The target is the flagellar biosynthesis protein FliT from Variovorax: MSEVVQCYDQLASNLSLMAALARAKEWDRLPELEVQCVSVLERLSVVSPQETLAPAQVAQARRLLERIRADQRAVCELVKPQLAHLVATMAGLQKRSELDRAYGAPR

The starting binder is a nanobody of 120 residues: QVQLVETGGGLVQAGGSLRLSCAASGNIEDIYIMGWFRQAPGKQRELVAAINNFGGILYADSVKGRFTISRDNTKGSVYLQMNSLKPEDTAVYYCAAFGGGDGGGSKDYWGRGTQVTVSS

Folding the sequences together gives this model.
């Protein structure tokens, strides 16, 4: 199997799991999977220029990409209310939030 | 549709071992990832381990080094070897599969679960 297609399949797998975890409200594992997705994207950027895909492999990659985009949208939509809730909670800590902005502290 | 059937649960003493098996049937060619979740009484369901089509594996921190997930792609089966079991591992264990459905995006499939009880 093409290494490019393997990267897309791995990304689709990780996104499918992220979407399922978001639906189950298991937020704690999403950052770890996001890191894995970034690693796959970095790998893809290295291997993609070196490989020519056959027409069937191009079609497979397109189907995987459509699933990746759909799952990415689903994760984003499920995470938005959770992020909005966190921001509202931190508004009562305005002093700390201002310090974080000034020093670029992690959220 | 995909159907998942778990086997291998049961009662075991602390420090013991169990091996869970999950057989997938139906439209399994579109499944990208399979794994195990667990739910203890009064707690939320949590991920235990997951494995993708290329052997990429994710474990919960609480089970790293004690549990091993593996997959037989030719049979559509996934396994969870559980060693050094603790009473805290007591839960219903669910097999799960994630893959493509019609119309884009992923679809989740869940087994009915198998009880694992670890006595002290």
């Amino acid at each position: 199997m093409s290494e490019v297609v393997q990267c897309y399949d791995q990304l689709a797998s990780n996104l499918s799991l992220m979407a399922a975890l978001a639906r189950a409200k298991e937020w704690d594992r999403l950052p770890e999977l996001e890191v894995q997705c970034v690693s796959v994207l970095e790998r893809l950027s290295v291997v993609s220029p070196q490989e020519t895909l056959a027409p069937a492999q191009v079609a497979q990659a397109r189907r995987l990409l459509e699933r990746i985009r759909a799952d990415q949208r689903a994760v984003c939509e499920l995470v938005k209310p959770q992020l909005a809730h966190l921001v509202a909670t931190m508004a009562g800590l305005q002093k700390r939030s201002e310090l974080d902005r000034a020093y670029g502290a992690p959220r | 549709q995909v159907q998942l059937v778990e086997t291998g649960g049961g009662l075991v003493q602390a420090g013991g071992s169990l091996r869970l098996s999950c057989a997938a049937s139906g439209n399994i060619e579109d499944i990208y990832i399979m794994g195990w979740f667990r739910q203890a009484p009064g707690k939320q369901r949590e991920l235990v381990a997951a494995i993708n089509n290329f052997g990429g594996i994710l474990y919960a921190d609480s089970v790293k080094g004690r549990f091993t997930i593996s997959r037989d792609n030719t049979k559509g089966s996934v396994y969870l070897q559980m060693n050094s079991l603790k009473p805290e591992d007591t839960a219903v264990y669910y097999c799960a599969a994630f893959g493509g459905g019609d119309g884009g995006g992923s679809k989740d499939y869940w087994g009915r679960g198998t009880q694992v009880t670890v006595s002290s």

The site is mostly helical. One stretch of the target, from Asp9 to Leu33, offers small alanines and serines, several leucines, and charged residues including Arg23, Glu26 and Arg29. Another, from Leu64 to Ala74, includes Arg67 and Asp71. Residues are numbered sequentially along each chain, without an antibody numbering scheme. All structures and binding effects here are computed, and only experiments could confirm them.

## Round 1: I33V

What does I33V, in the binder's CDR1, do to the starting design? It comes out ahead in the prediction. The starting design has no reliable placement on FliT, whereas Val33 now rests against the target's Ser13 and Leu17. Valine keeps isoleucine's branched, nonpolar character with one carbon fewer, which may let it fit more closely against the helix. This design becomes the current lead.

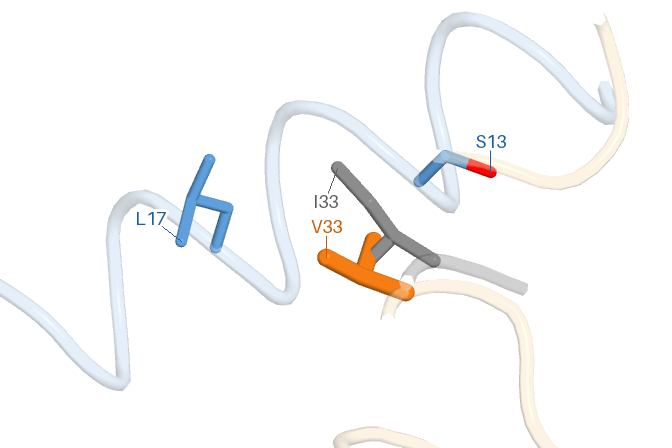
I33V beside target Ser13 and Leu17, with the old side chain gray, the new one orange and target residues blue. Throughout, dashed lines are the polar contacts of just the one model drawn; the text counts only contacts that most of the models share.

## Round 2: D108H

How does the current lead fare with D108H in CDR3? By the model, it is less likely to bind. Asp108 lies against the target's Ala20 and Arg23, forming a salt bridge with the arginine. With histidine, no dependable pose emerges, plausibly because this larger, mostly neutral ring cannot replace the charge pairing. Aspartate stays.

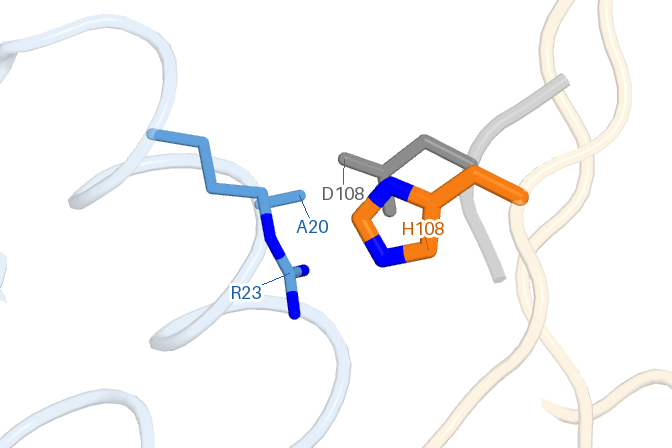
D108H with target Ala20 and Arg23.

## Round 3: N52D and D108H

What happens when N52D in CDR2 accompanies D108H? The pair comes out far behind in the prediction. Asn52 only grazes the target's Ser13 and Asn14, Asp108 supplies the bridge to Arg23, and without them the pose is uncertain. The drop exceeds that for D108H alone, suggesting that a negative charge at 52 adds a cost beside these neutral residues. Neither swap is kept.

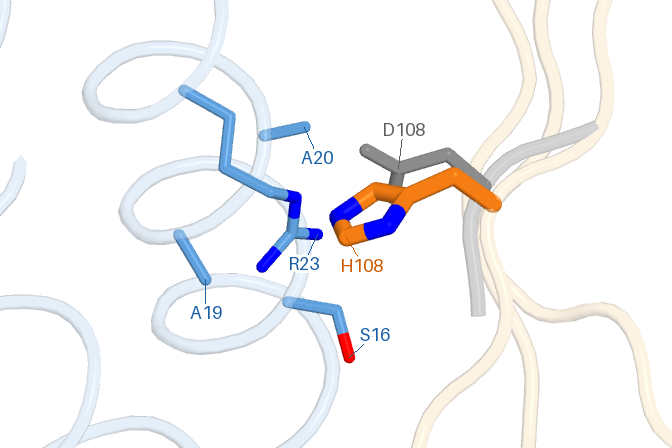
D108H, with the variant laid onto the earlier pose, near target Ser16, Ala19, Ala20 and Arg23.

## Round 4: D108E

What is the effect of D108E, which preserves the negative charge? The modelled interface deteriorates. Glutamate could in principle pair with the target's Arg23 as aspartate does, yet the binder finds no settled position. Its extra methylene may put the carboxylate in the wrong place, so length appears to matter along with charge.

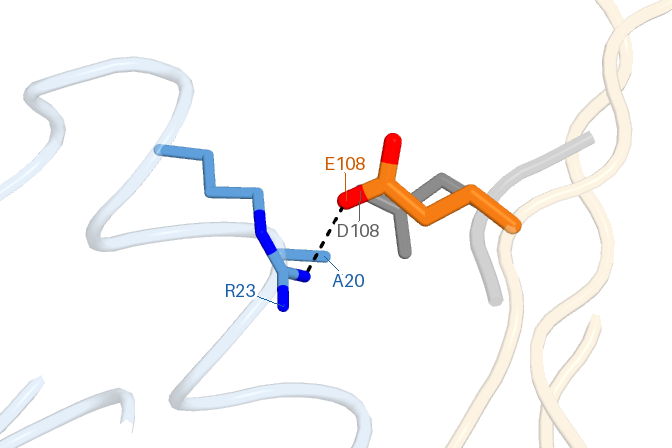
D108E with target Ala20 and Arg23.

## Round 5: D108Y

Where does D108Y leave the design? It falls behind the current lead in the prediction. Aromatic rings can stack against arginine, but the model offers no trustworthy pose with Tyr108. The ring seems a poor substitute for a compact acid bridging to the target's Arg23.

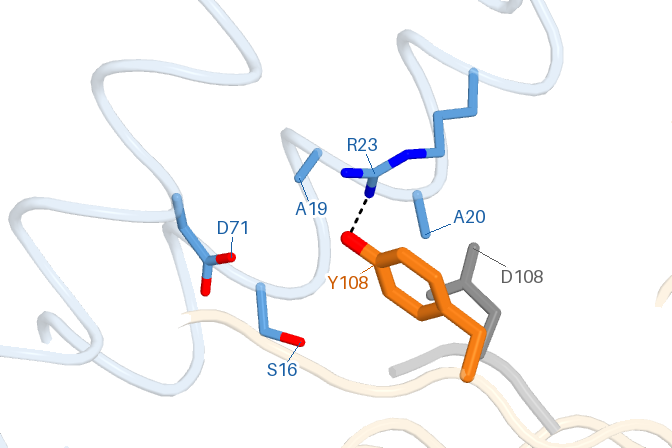
D108Y with target Ser16, Ala19, Ala20, Arg23 and Asp71.

## Round 6: G105R

How does the binder respond to G105R in CDR3? It is less likely to bind, by the model. Gly105 brushes the target's Arg67, Ala70 and Asp71. An arginine might have reached Asp71, but the placement becomes unreliable instead. A long side chain may crowd this spot or restrict the loop, and its charge could repel Arg67. Glycine stays.

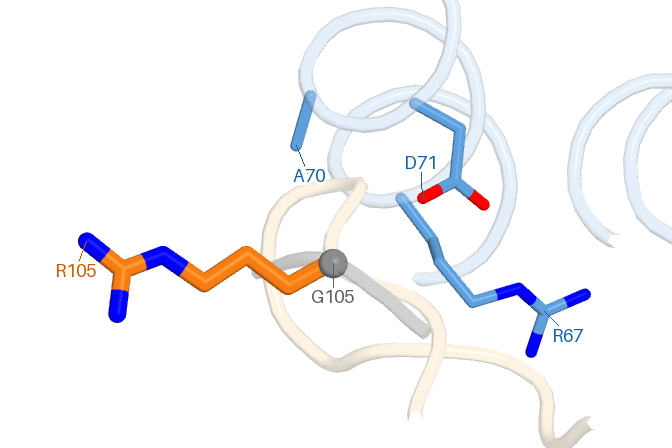
G105R, with the variant laid onto the earlier pose, near target Arg67, Ala70 and Asp71.

## Round 7: D108G

What follows from removing a side chain with D108G? The modelled interface deteriorates, and the pose is no longer well defined. Glycine can neither bridge to the target's Arg23 nor cover Ala20 as aspartate does. Since it adds no bulk, crowding alone is unlikely to explain the losses at this position.

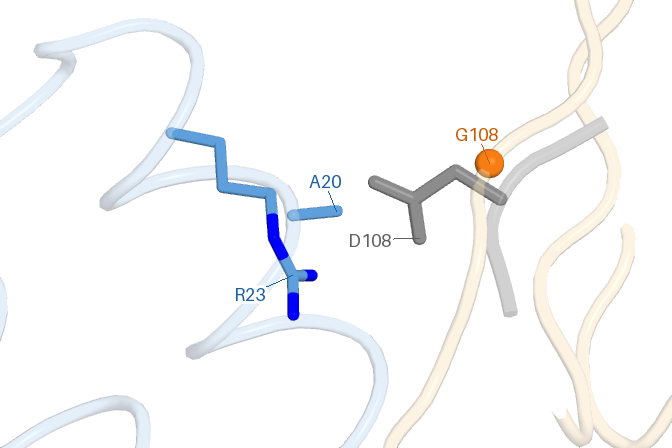
D108G with target Ala20 and Arg23.

## Round 8: D108N

How does D108N compare with the current lead? It comes out behind in the prediction. Asparagine is nearly aspartate's size and can form hydrogen bonds, but it cannot make the salt bridge to the target's Arg23, and no clear pose results. This close comparison points to the charge itself as important.

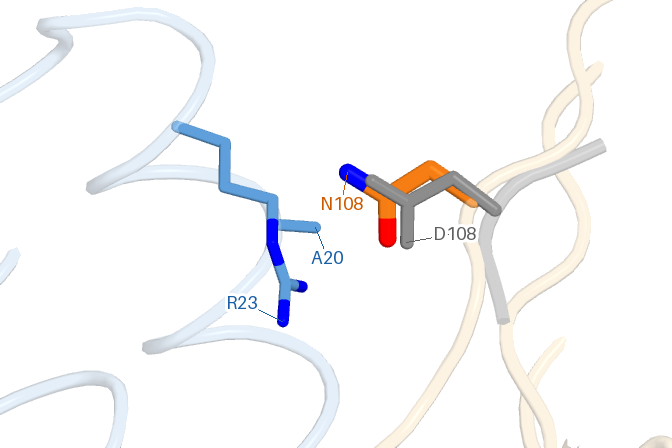
D108N with target Ala20 and Arg23.

## Round 9: Y59M

What does Y59M in CDR2 do? The prediction is essentially level. Tyr59 makes only glancing contact with the target's Arg29, while Met59 hydrogen-bonds to it through the backbone. Such a bond needs no particular side chain, and here it brings no evident advantage. The current lead keeps tyrosine.

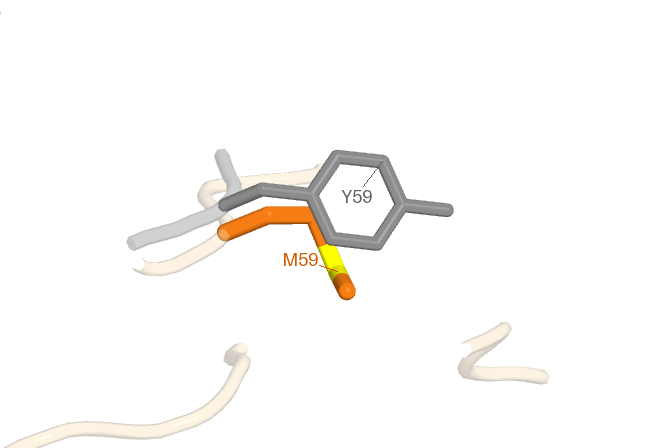
D-to-scale neighbors are absent from this close-up of Y59M, as no target residue is close enough to be drawn.

## Round 10: D108W

What is the result of D108W? By the model, the binder is much less likely to bind. Aspartate's contacts with the target's Ala20 and Arg23 give way to an unresolved pose. Tryptophan removes the charge and adds the largest side chain available, which may account for the size of the loss.

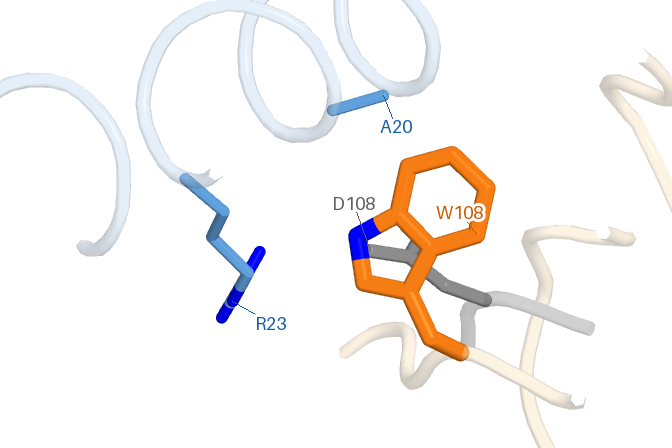
D108W with target Ala20 and Arg23.

## Round 11: Y59G

How does the design respond to Y59G? The modelled interface holds about steady. Like methionine, glycine replaces tyrosine's faint contact with a backbone hydrogen bond to the target's Arg29. Three very different residues perform alike, so this side chain probably contributes little. The swap is not carried forward.

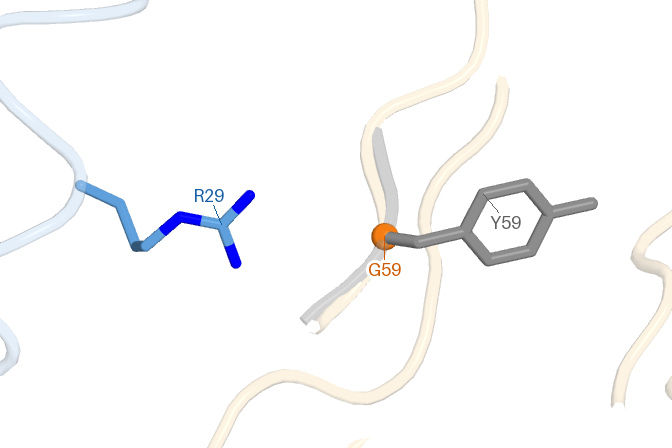
Y59G with target Arg29.

## Round 12: D108R

What happens when D108R reverses the charge? The modelled interface deteriorates sharply. Where aspartate attracts the target's Arg23, arginine would bring a second positive charge, and the binder has no convincing placement. Repulsion and added bulk probably compound the loss of the salt bridge. Asp108 remains.

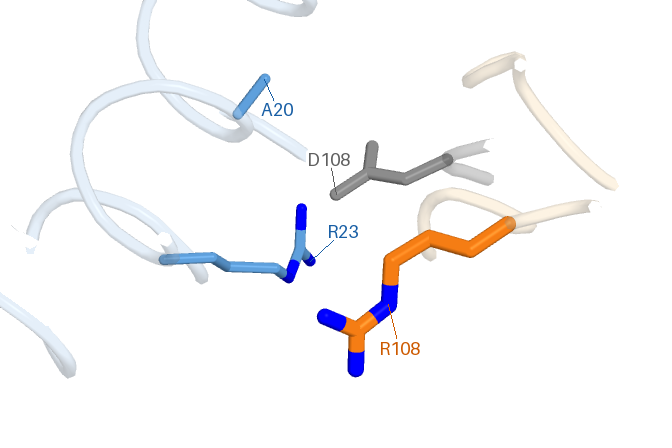
D108R with target Ala20 and Arg23.

## Round 13: I28T

Where does I28T in CDR1 leave the binder? It is about as likely to bind as before, by the model. Neither isoleucine nor the smaller, more polar threonine makes lasting contact with FliT, which fits the lack of effect. The current lead is unchanged.

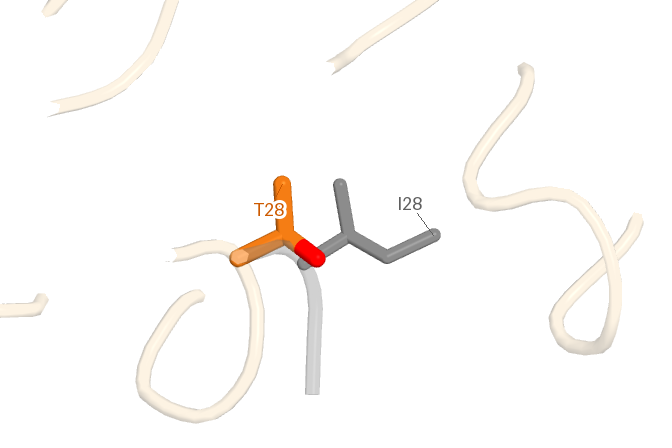
I28T, with no target residue near enough to be drawn.

## Round 14: G104Q and G105W

How do G104Q and G105W fare together in CDR3? They come out behind in the prediction. Gly104 shares a backbone-to-backbone hydrogen bond with the target's Arg67, and Gly105 lightly touches Arg67, Ala70 and Asp71. The variant has no secure pose. Bulk at 105 is a plausible cause, given G105R, but this round cannot separate the two swaps. Both are dropped.

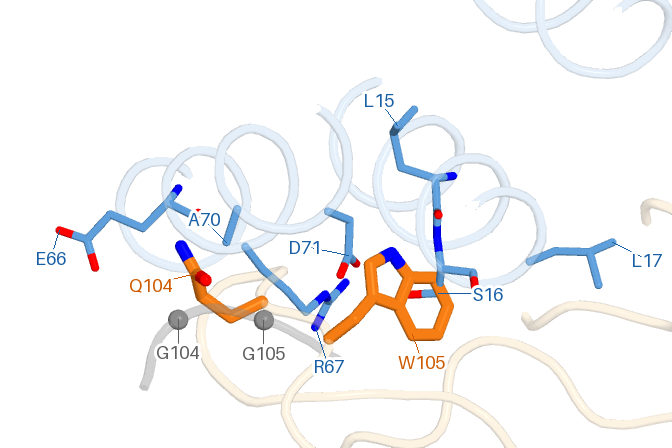
G104Q and G105W, with the variant laid onto the earlier pose, near target Leu15, Ser16, Leu17, Glu66, Arg67, Ala70 and Asp71.

## Round 15: G104E

What does G104E do on its own? The modelled interface improves. Gly104's backbone bond to the target's Arg67 disappears, and Glu104 makes no steady contact with FliT. The pose shifts, and binder Gly101 gains a backbone hydrogen bond to target Asp71. Meanwhile, binder Val33 leaves target Ser13, and binder Ser106 loses its packing and hydrogen bond with target Ser16.

These contacts do not readily explain the gain, which may come indirectly from reshaping the glycine-rich loop. The current lead now carries I33V and G104E.

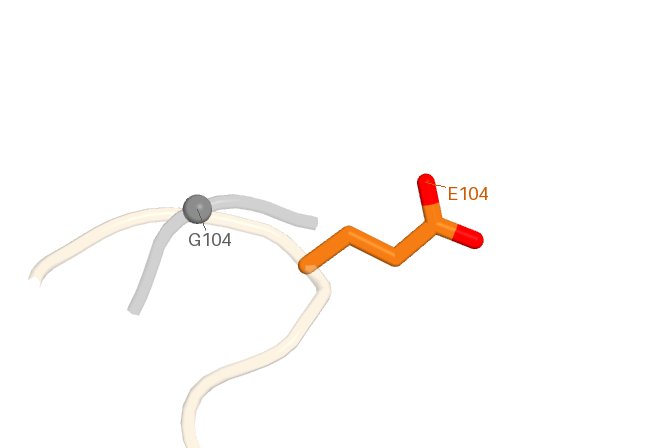
G104E, with the old binder laid onto the new pose and no target residue close enough to be drawn.

## Round 16: Y32R and S106W

What comes of combining Y32R in CDR1 with S106W in CDR3? The pair comes out far ahead in the prediction. Tyr32 packs against and hydrogen-bonds to the target's Arg67. Arg32 keeps the packing, despite the nearby like charge, and forms a salt bridge with target Asp71. Ser106 only skims the target's Arg23, whereas Trp106 spreads over Ser16, Ala19, Ala20 and Arg23 and makes a backbone hydrogen bond to Arg23. Those small target side chains probably leave room for a broad ring.

Elsewhere, binder Asp102 gains a salt bridge with target Arg67, perhaps offsetting the repulsion from Arg32. Binder Gly101 loses its bond to Asp71, and binder Lys64 comes near the like-charged target Arg29. Both swaps are kept, though neither can be credited separately.

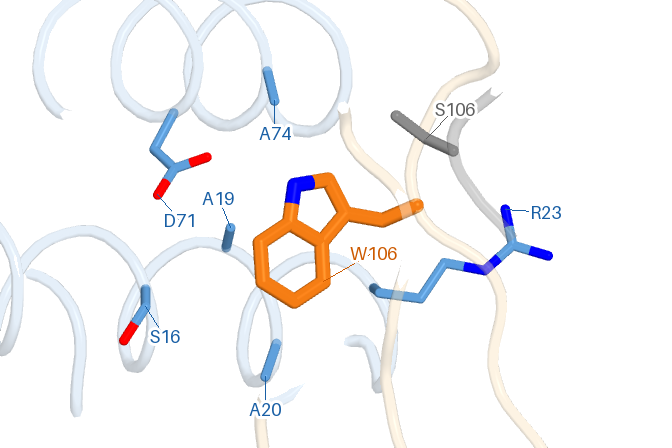
S106W with target Ser16, Ala19, Ala20, Arg23, Asp71 and Ala74.

## What FliT asks of a binder

The best design overall combines Y32R, I33V, G104E and S106W, and comes out far ahead of the start, with a confidently predicted interface: QVQLVETGGGLVQAGGSLRLSCAASGNIEDIRVMGWFRQAPGKQRELVAAINNFGGILYADSVKGRFTISRDNTKGSVYLQMNSLKPEDTAVYYCAAFGGGDGEGWKDYWGRGTQVTVSS

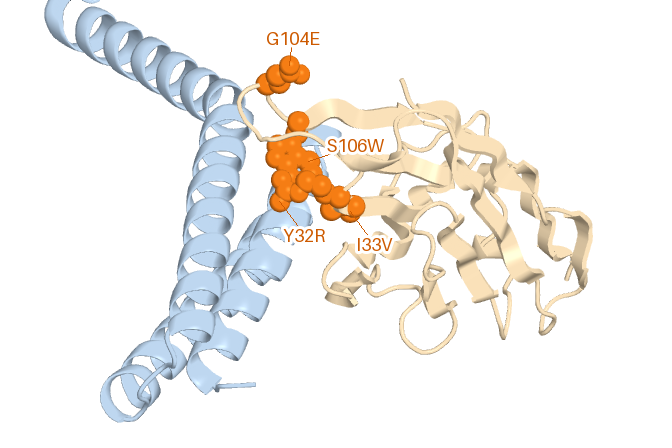
The final complex, with the target pale blue, the binder pale orange and side chains that differ from the start as orange spheres.

The predictions favor nonpolar cover for the target's helical face. In the final model, binder Val33 sits on Ser16 and Ala20, with Trp106 and Phe98 also covering Ala20 and Arg23. Untested binder residues extend this surface: Phe37 meets Ala24 and Glu26, Leu47 and Leu58 meet Leu21, and Phe54 meets Ala12, Ser13 and Leu64. Neutral Asn52 hydrogen-bonds to the target's Ser13 and Ser16.

Around that surface, the model favors matched charges. The best-supported requirement is a short acid at binder position 108 facing target Arg23, since every replacement for aspartate falls behind. Binder Arg32 and Asp102 pair with target Asp71 and Arg67, respectively, although their individual contributions are unknown. Glutamate at 104 appears to help indirectly, while the tested side chains at 28 and 59 make little difference.

The predictions argue against replacing Asp108, especially with tryptophan or arginine, against bulky residues at 105, and probably against a negative charge at 52.